Interviewer: The target is pantoate--beta-alanine ligase from Hyphomonas sp., possibly just one domain of it.

Target sequence: RRAAGAMFAALHRASVRLSQGALPSDVRPEAEAHLLRSGFRSVDYVALVDQDTLAALPDDAPIPPGTARLLGAAWLGRTRLIDNLSVTR

Starting nanobody, numbered sequentially along the chain: QVQLVESGGGLVQPGGSLRLSCAASGFTSDDDAMGWFRQDPGKEREFVAALVLVGDLPAYADSVKGRFTISRDNAKNTLYLQMNNPKPEDTAVYYCARKPGFYYPLTSSDYVYWGQGTQVTVSS

In silico complex, binder last:
């Protein structure tokens, strides 16, 4: 099944949008919708933290210059899949 | 029943090394953060290092960056703090702690579960 690759694809697309200045408040729902369309039955979170402090980044501003971490968790049937990747702006 | 148990504290020479361990039992969430805090009597607990368990993402206080390393062994449910090149100012009681969720792992008041603490003394 290709659904595990869909987690990475959704997070990667979100990371590209965030790196280009899109707001987390726009990007997270897009990523969640991407996951649901890909066959995940529910999404626990798509979350964005500062790479160094791990503090939550605000939704209402583009990510600051530097490195952030994007994390996702969602259910594929009875399996919870988790992935993360860096986002640099 | 959840539990955090520290071990590995003791006396260490400046420039030496010491590894603290924190055995975690009874926890079921992969989304937690775990951390090491330290405290002198009468003072607030000071953040030392944290690990967001999803992805093993570390954060460090500036005073320990490059000297201390936080890590874990999933198979043993154990969190570690490797203390290289300790200095006398690192002398403190070190606490292992765990919080639900991975946000704000640097803030001691957000941590729900705490170990008993282990004394580290760096001689001069």
């Amino acid at each position: 099944r290709r659904a595990a690759g869909a987690m990475f694809a959704a997070l990667h697309r979100a990371s590209v949008r965030l790196s280009q200045g899109a707001l987390p408040s726009d990007v997270r729902p897009e990523a969640e919708a991407h996951l649901l369309r890909s066959g995940f039955r529910s999404v626990d979170y798509v979350a964005l933290v500062d790479q160094d402090t791990l503090a939550a980044l605000p939704d209402d501003a583009p990510i600051p210059p530097g490195t952030a971490r994007l994390l996702g968790a969602a259910w594929l049937g009875r399996t919870r899949l988790i992935d993360n990747l860096s986002v640099t702006r | 029943q959840v539990q955090l148990v520290e071990s590995g504290g003791g006396l260490v020479q400046p420039g030496g090394s010491l590894r603290l361990s924190c055995a975690a039992s009874g926890f079921t969430s992969d989304d937690d953060a775990m951390g090491w805090f330290r405290q002198d009597p009468g003072k607030e607990r000071e953040f030392v290092a944290a690990l967001v368990l999803v992805g093993d993402l570390p954060a460090y206080a500036d005073s320990v960056k490059g000297r201390f390393t936080i890590s874990r062994d999933n198979a043993k449910n154990t969190l570690y703090l490797q203390m290289n090149n300790p200095k006398p100012e690192d002398t403190a009681v070190y606490y292992c702690a765990r919080k639900p969720g991975f946000y704000y792992p640097l803030t001691s008041s957000d941590y729900v579960y705490w170990g008993q603490g282990t004394q580290v003394t760096v001689s001069s």

Designer: All structures and effects here come from computation, and none has been measured in an experiment.

Interviewer: The first step is Y104G, in the binder's CDR3, where the tyrosine rests against target A55 and A56. What happens without the ring?

Designer: The edit is computed to be favorable, and this becomes the parent sequence. G104 only grazes target L54, so new contacts don't explain the gain. Glycine may let the loop settle more comfortably.

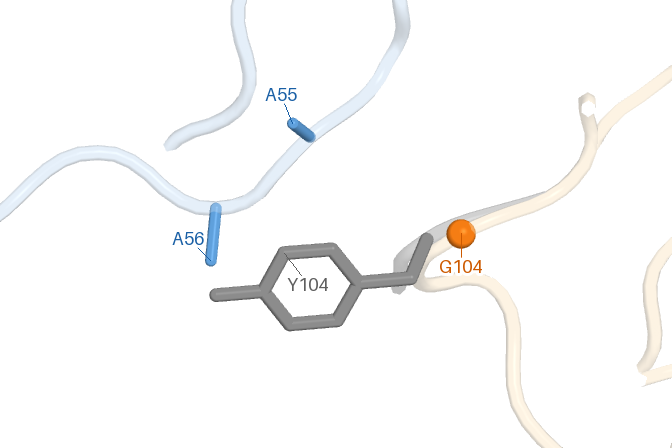
Y104G beside target A55 and A56, with the old side chain in gray, the new one in orange and target residues in blue. Only one of the repeated predictions is pictured each time, with dashes for its possible hydrogen bonds; the text goes by what most predictions agree on, which may be fewer bonds.

Interviewer: What about F102W? This CDR3 phenylalanine lies on the target's strand residues Y45, A47 and V49.

Designer: That is predicted to diminish binding sharply, so the parent sequence stays. No reliable bound arrangement emerges. The larger ring may be hard to accommodate in this particular sequence, but there are no contacts to confirm that.

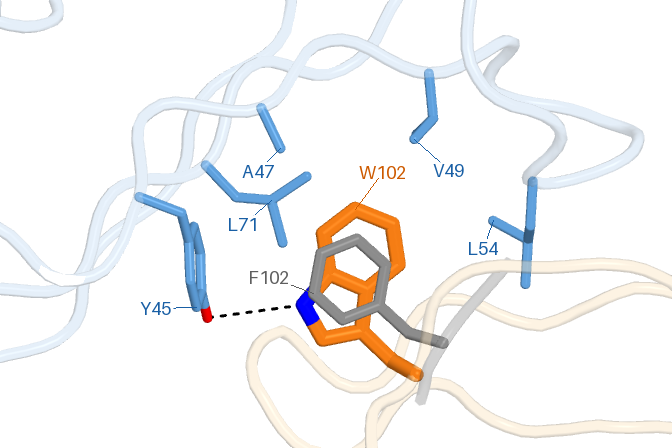
F102W with target Y45, A47, V49, L54 and L71.

Interviewer: In CDR2, binder V52 touches target L54. How does V52L fare?

Designer: It is predicted to bind much more tightly, and it is carried forward. L52 still meets target L54, and binder F102 now also reaches target L71. The longer side chain probably fills this hydrophobic area better and may help seat the nearby CDR3.

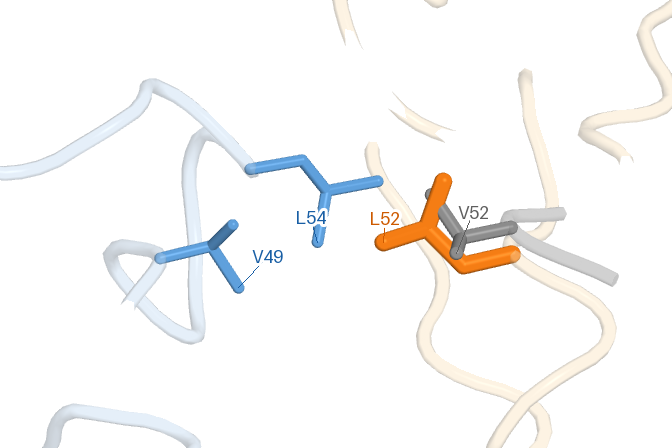
V52L with target V49 and L54.

Interviewer: Next is V54I+P58T, both in CDR2. The valine sits against target L71 and I82, while the proline only skims target Q51, D52 and L54.

Designer: Together they are predicted to boost binding, and both join the parent sequence. Binder I54 keeps the valine's partners and adds target Y45, while T58 stays as peripheral as the proline. Binder D30 also gains a salt bridge to target R80. Isoleucine's extra carbon plausibly improves the packing, but neither edit can take the credit alone.

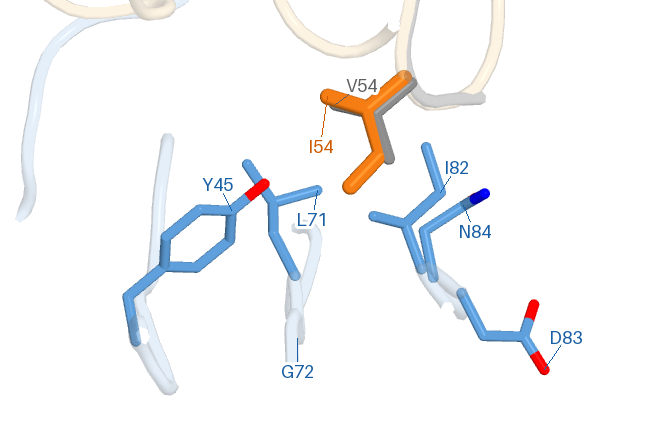
V54I among target Y45, L71, I82, D83 and N84.

Interviewer: Binder D30, in CDR1, has that salt bridge and also leans on target I82. What does D30L do?

Designer: Predicted binding is essentially unchanged, and the parent sequence keeps D30. Leucine gives up the salt bridge and only brushes target I82, and binder I54 loses its contact with that residue too. The salt bridge therefore seems dispensable, though the contacts don't show what makes up for these losses.

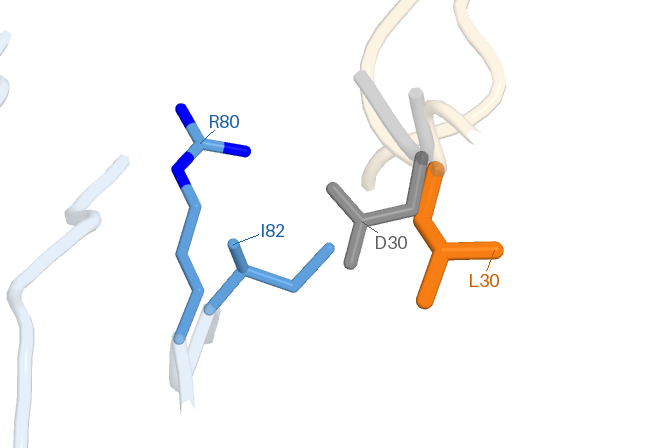
D30L near target R80 and I82.

Interviewer: Now take D31M+L52F. Binder D31 lies against target Y45, hydrogen-bonds to it and forms a salt bridge with target R80. Binder L52 touches target L54.

Designer: This pair is computed to be highly unfavorable and is dropped. The model cannot place the variant with confidence. Methionine cannot reproduce the aspartate's polar bonds, and phenylalanine may crowd position 52, so either or both could be responsible.

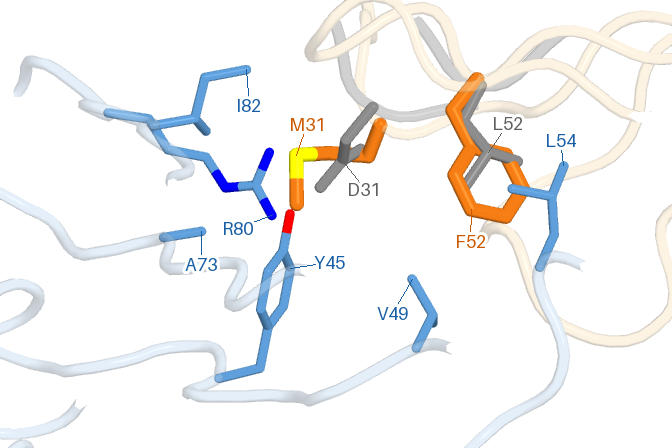
D31M+L52F, laid onto the earlier design's pose, with target Y45, V49, L54, R80 and I82.

Interviewer: And D31S alone, putting a small polar residue where the aspartate engages target Y45 and R80?

Designer: The variant is predicted to bind far more weakly, so D31 stays. Again there is no dependable pose. Serine can form hydrogen bonds, but it is shorter and uncharged, which suggests that this site needs the carboxylate's reach, its charge or both.

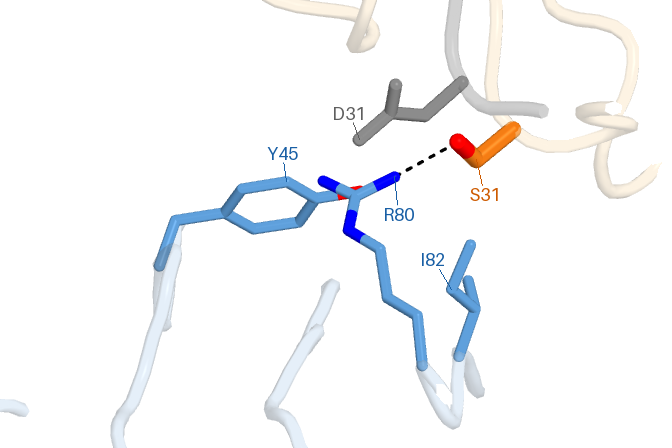
D31S with target Y45, R80 and I82.

Interviewer: Back in CDR3, Y103 now rests on target A56. What comes of Y103S?

Designer: It is computed to be roughly neutral, and the parent sequence is retained. S103 makes no consistent contact with the target, so the tyrosine's contact apparently contributes little.

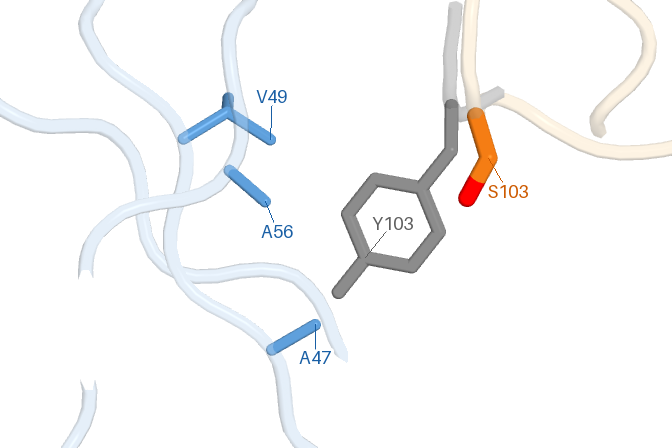
Y103S near target A47, V49 and A56.

Interviewer: How about I54V+Y103D? Binder I54 contacts target Y45, L71 and I82, and binder Y103 contacts target A56.

Designer: The combination is predicted to diminish binding greatly, and neither edit is kept. V54 holds on to target L71 and I82 and picks up N84, but loses Y45. D103 hardly reaches target A56. Since serine is tolerated at 103, losing the ring is an unlikely explanation. A negative charge beside a nonpolar surface, looser packing at 54, or both may be the cost.

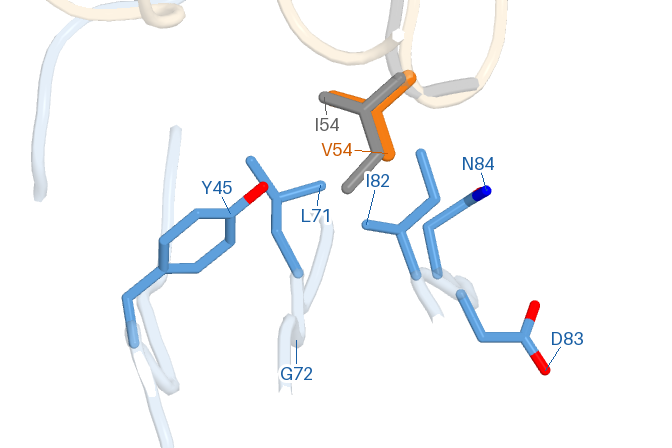
I54V among target Y45, L71, I82, D83 and N84.

Interviewer: D31W puts a large aromatic residue in place of the aspartate bonded to target Y45 and R80. What is the result?

Designer: The computed effect is strongly unfavorable, leaving the parent sequence as it is. No trustworthy complex is found. Tryptophan could in principle stack against a tyrosine or an arginine, but that apparently cannot replace the aspartate's interactions.

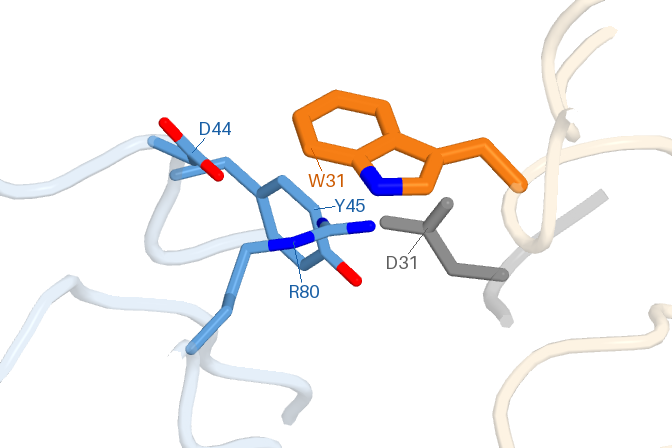
D31W with target D44, Y45 and R80.

Interviewer: And D31Y, which offers a ring with a hydroxyl to those same partners, target Y45 and R80?

Designer: Much weaker binding is predicted here too, and the edit is discarded. Its placement is also uncertain. Small, large, polar and nonpolar replacements at 31 all lack the negative charge, so the likeliest reading is that the carboxylate anchors CDR1.

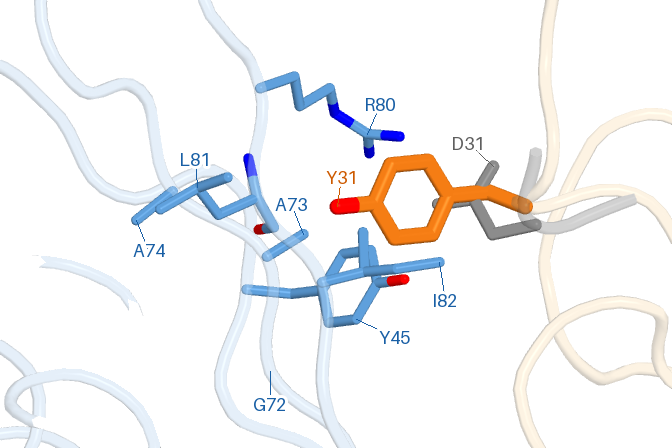
D31Y, laid onto the earlier design's pose, with target Y45, R80, I82 and nearby residues.

Interviewer: Consider G55P+F102L. Binder G55, in CDR2, only just meets target N84, while binder F102 covers target Y45, A47, V49 and L71.

Designer: These edits are predicted to diminish binding substantially, so they are not adopted. P55 contacts target L71 and N84. L102 keeps target Y45 and L71 and makes a backbone hydrogen bond to Y45, but no longer covers A47 or V49. Elsewhere, binder A59 gains target T53, binder D30 loses target R80 and I82, and binder I54 loses target L71. Proline may distort CDR2 and leucine may underfill its site, but their effects cannot be separated.

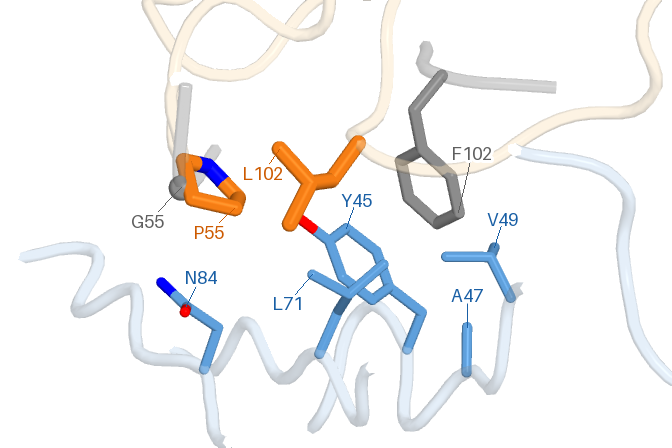
G55P+F102L with target Y45, A47, V49, L71 and N84.

Interviewer: What happens with D30I, replacing the aspartate that pairs with target R80 and touches target I82?

Designer: It is computed to be unfavorable, and D30 remains. I30 lies against target I82 without the salt bridge. Leucine loses that bridge at no apparent cost, so charge alone is a poor explanation. Isoleucine's branch next to the backbone may suit this loop less well.

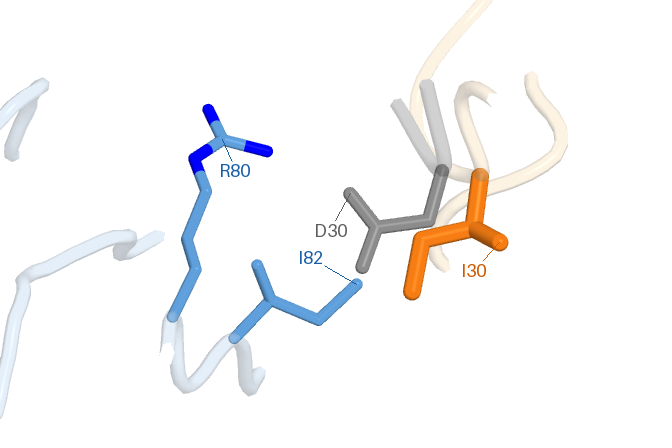
D30I near target R80 and I82.

Interviewer: Y103W enlarges the binder ring that sits on target A56. How does that go?

Designer: The design is predicted to bind much more weakly, so the tyrosine stays. W103 moves to target Y45 and A47, which binder F102 covers in the parent sequence. Binder P105 loses target L54, although binder A59 gains target T53. The bigger ring probably competes for space and disturbs CDR3.

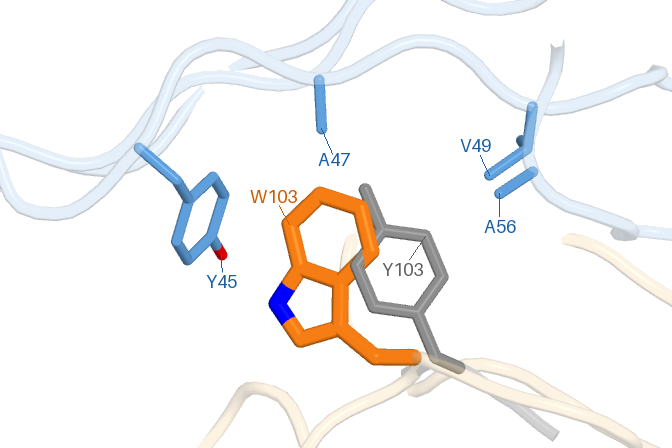
Y103W with target Y45, A47, V49 and A56.

Interviewer: What about I54F, where the binder's isoleucine nestles against target Y45, L71 and I82?

Designer: That is computed to be very unfavorable and is set aside. F54 touches target L71, I82, D83 and N84 but not Y45, and binder A59 gains target T53. The flat, bulky ring may fit these strands less snugly than isoleucine does, despite spreading over more of them.

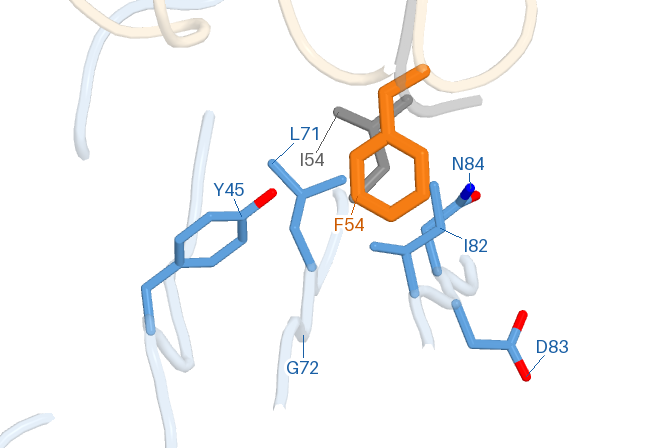
I54F among target Y45, L71, I82, D83 and N84.

Interviewer: Then there is F102W+L106R, both in CDR3. The phenylalanine spans target Y45, A47, V49 and L71, and the leucine makes only glancing contact with target T53.

Designer: The pair is predicted to boost binding and becomes the parent sequence. W102 keeps the phenylalanine's partners and extends to target A56. R106 hydrogen-bonds to the backbone of target T53, which binder A59 now touches as well. The broader ring and the new polar link may both help, but neither is isolated. F102W alone fares badly in a parent sequence lacking V52L and V54I+P58T, so its acceptance here probably depends on those edits, on L106R or on both.

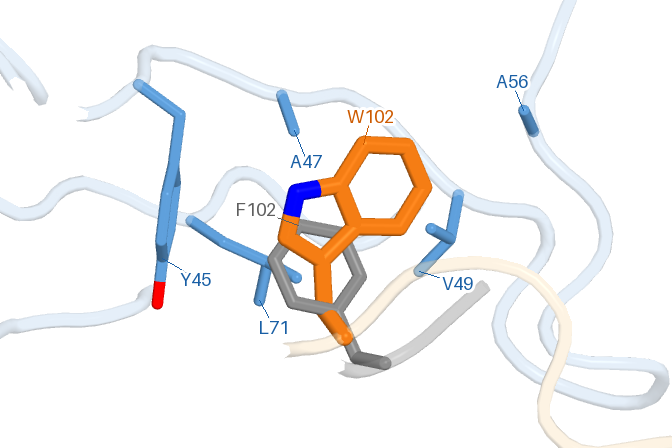
F102W with target Y45, A47, V49, A56 and L71.

Interviewer: Which design is best overall?

Designer: That one, which carries V52L+V54I+P58T+F102W+Y104G+L106R. It is predicted to bind far more tightly than the starting nanobody, and its interface is modelled with confidence.

Final sequence: QVQLVESGGGLVQPGGSLRLSCAASGFTSDDDAMGWFRQDPGKEREFVAALLLIGDLTAYADSVKGRFTISRDNAKNTLYLQMNNPKPEDTAVYYCARKPGWYGPRTSSDYVYWGQGTQVTVSS

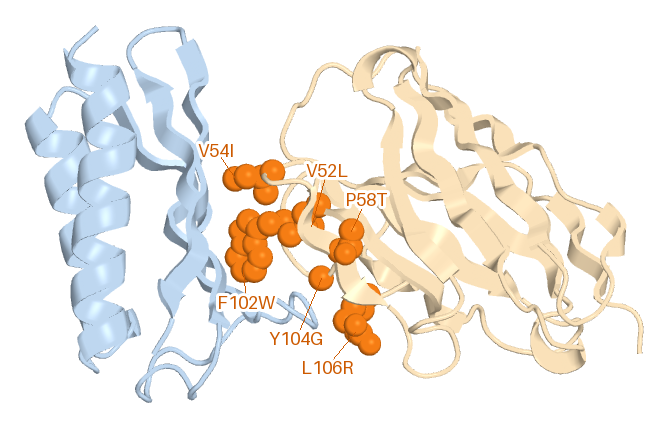
The whole final complex, with the target in pale blue, the binder in pale orange and side chains that differ from the start as orange spheres.

Interviewer: So what does this target want from a binder?

Designer: The predictions favor a well-fitted hydrophobic surface with a polar anchor beside it. The anchor is binder D31, bonded to target Y45 and R80, and every variant that replaces it fares badly.

For the hydrophobic part, they favor leucine at binder 52 against target L54, which binder L57, A59 and P105 also touch, and isoleucine at binder 54 against target L71 and I82. Binder 102 suits an aromatic ring across target Y45, A47, V49 and L71, with tryptophan favored only in the later sequence alongside R106, which bonds to the target's T53 backbone. Glycine is preferred to tyrosine at binder 104.

Binder positions 30 and 103 are more forgiving, accepting leucine and serine respectively. The predictions argue against isoleucine at 30, phenylalanine at 54 and tryptophan at 103. They also disfavor D31M+L52F, I54V+Y103D and G55P+F102L as pairs, without showing how much each edit costs.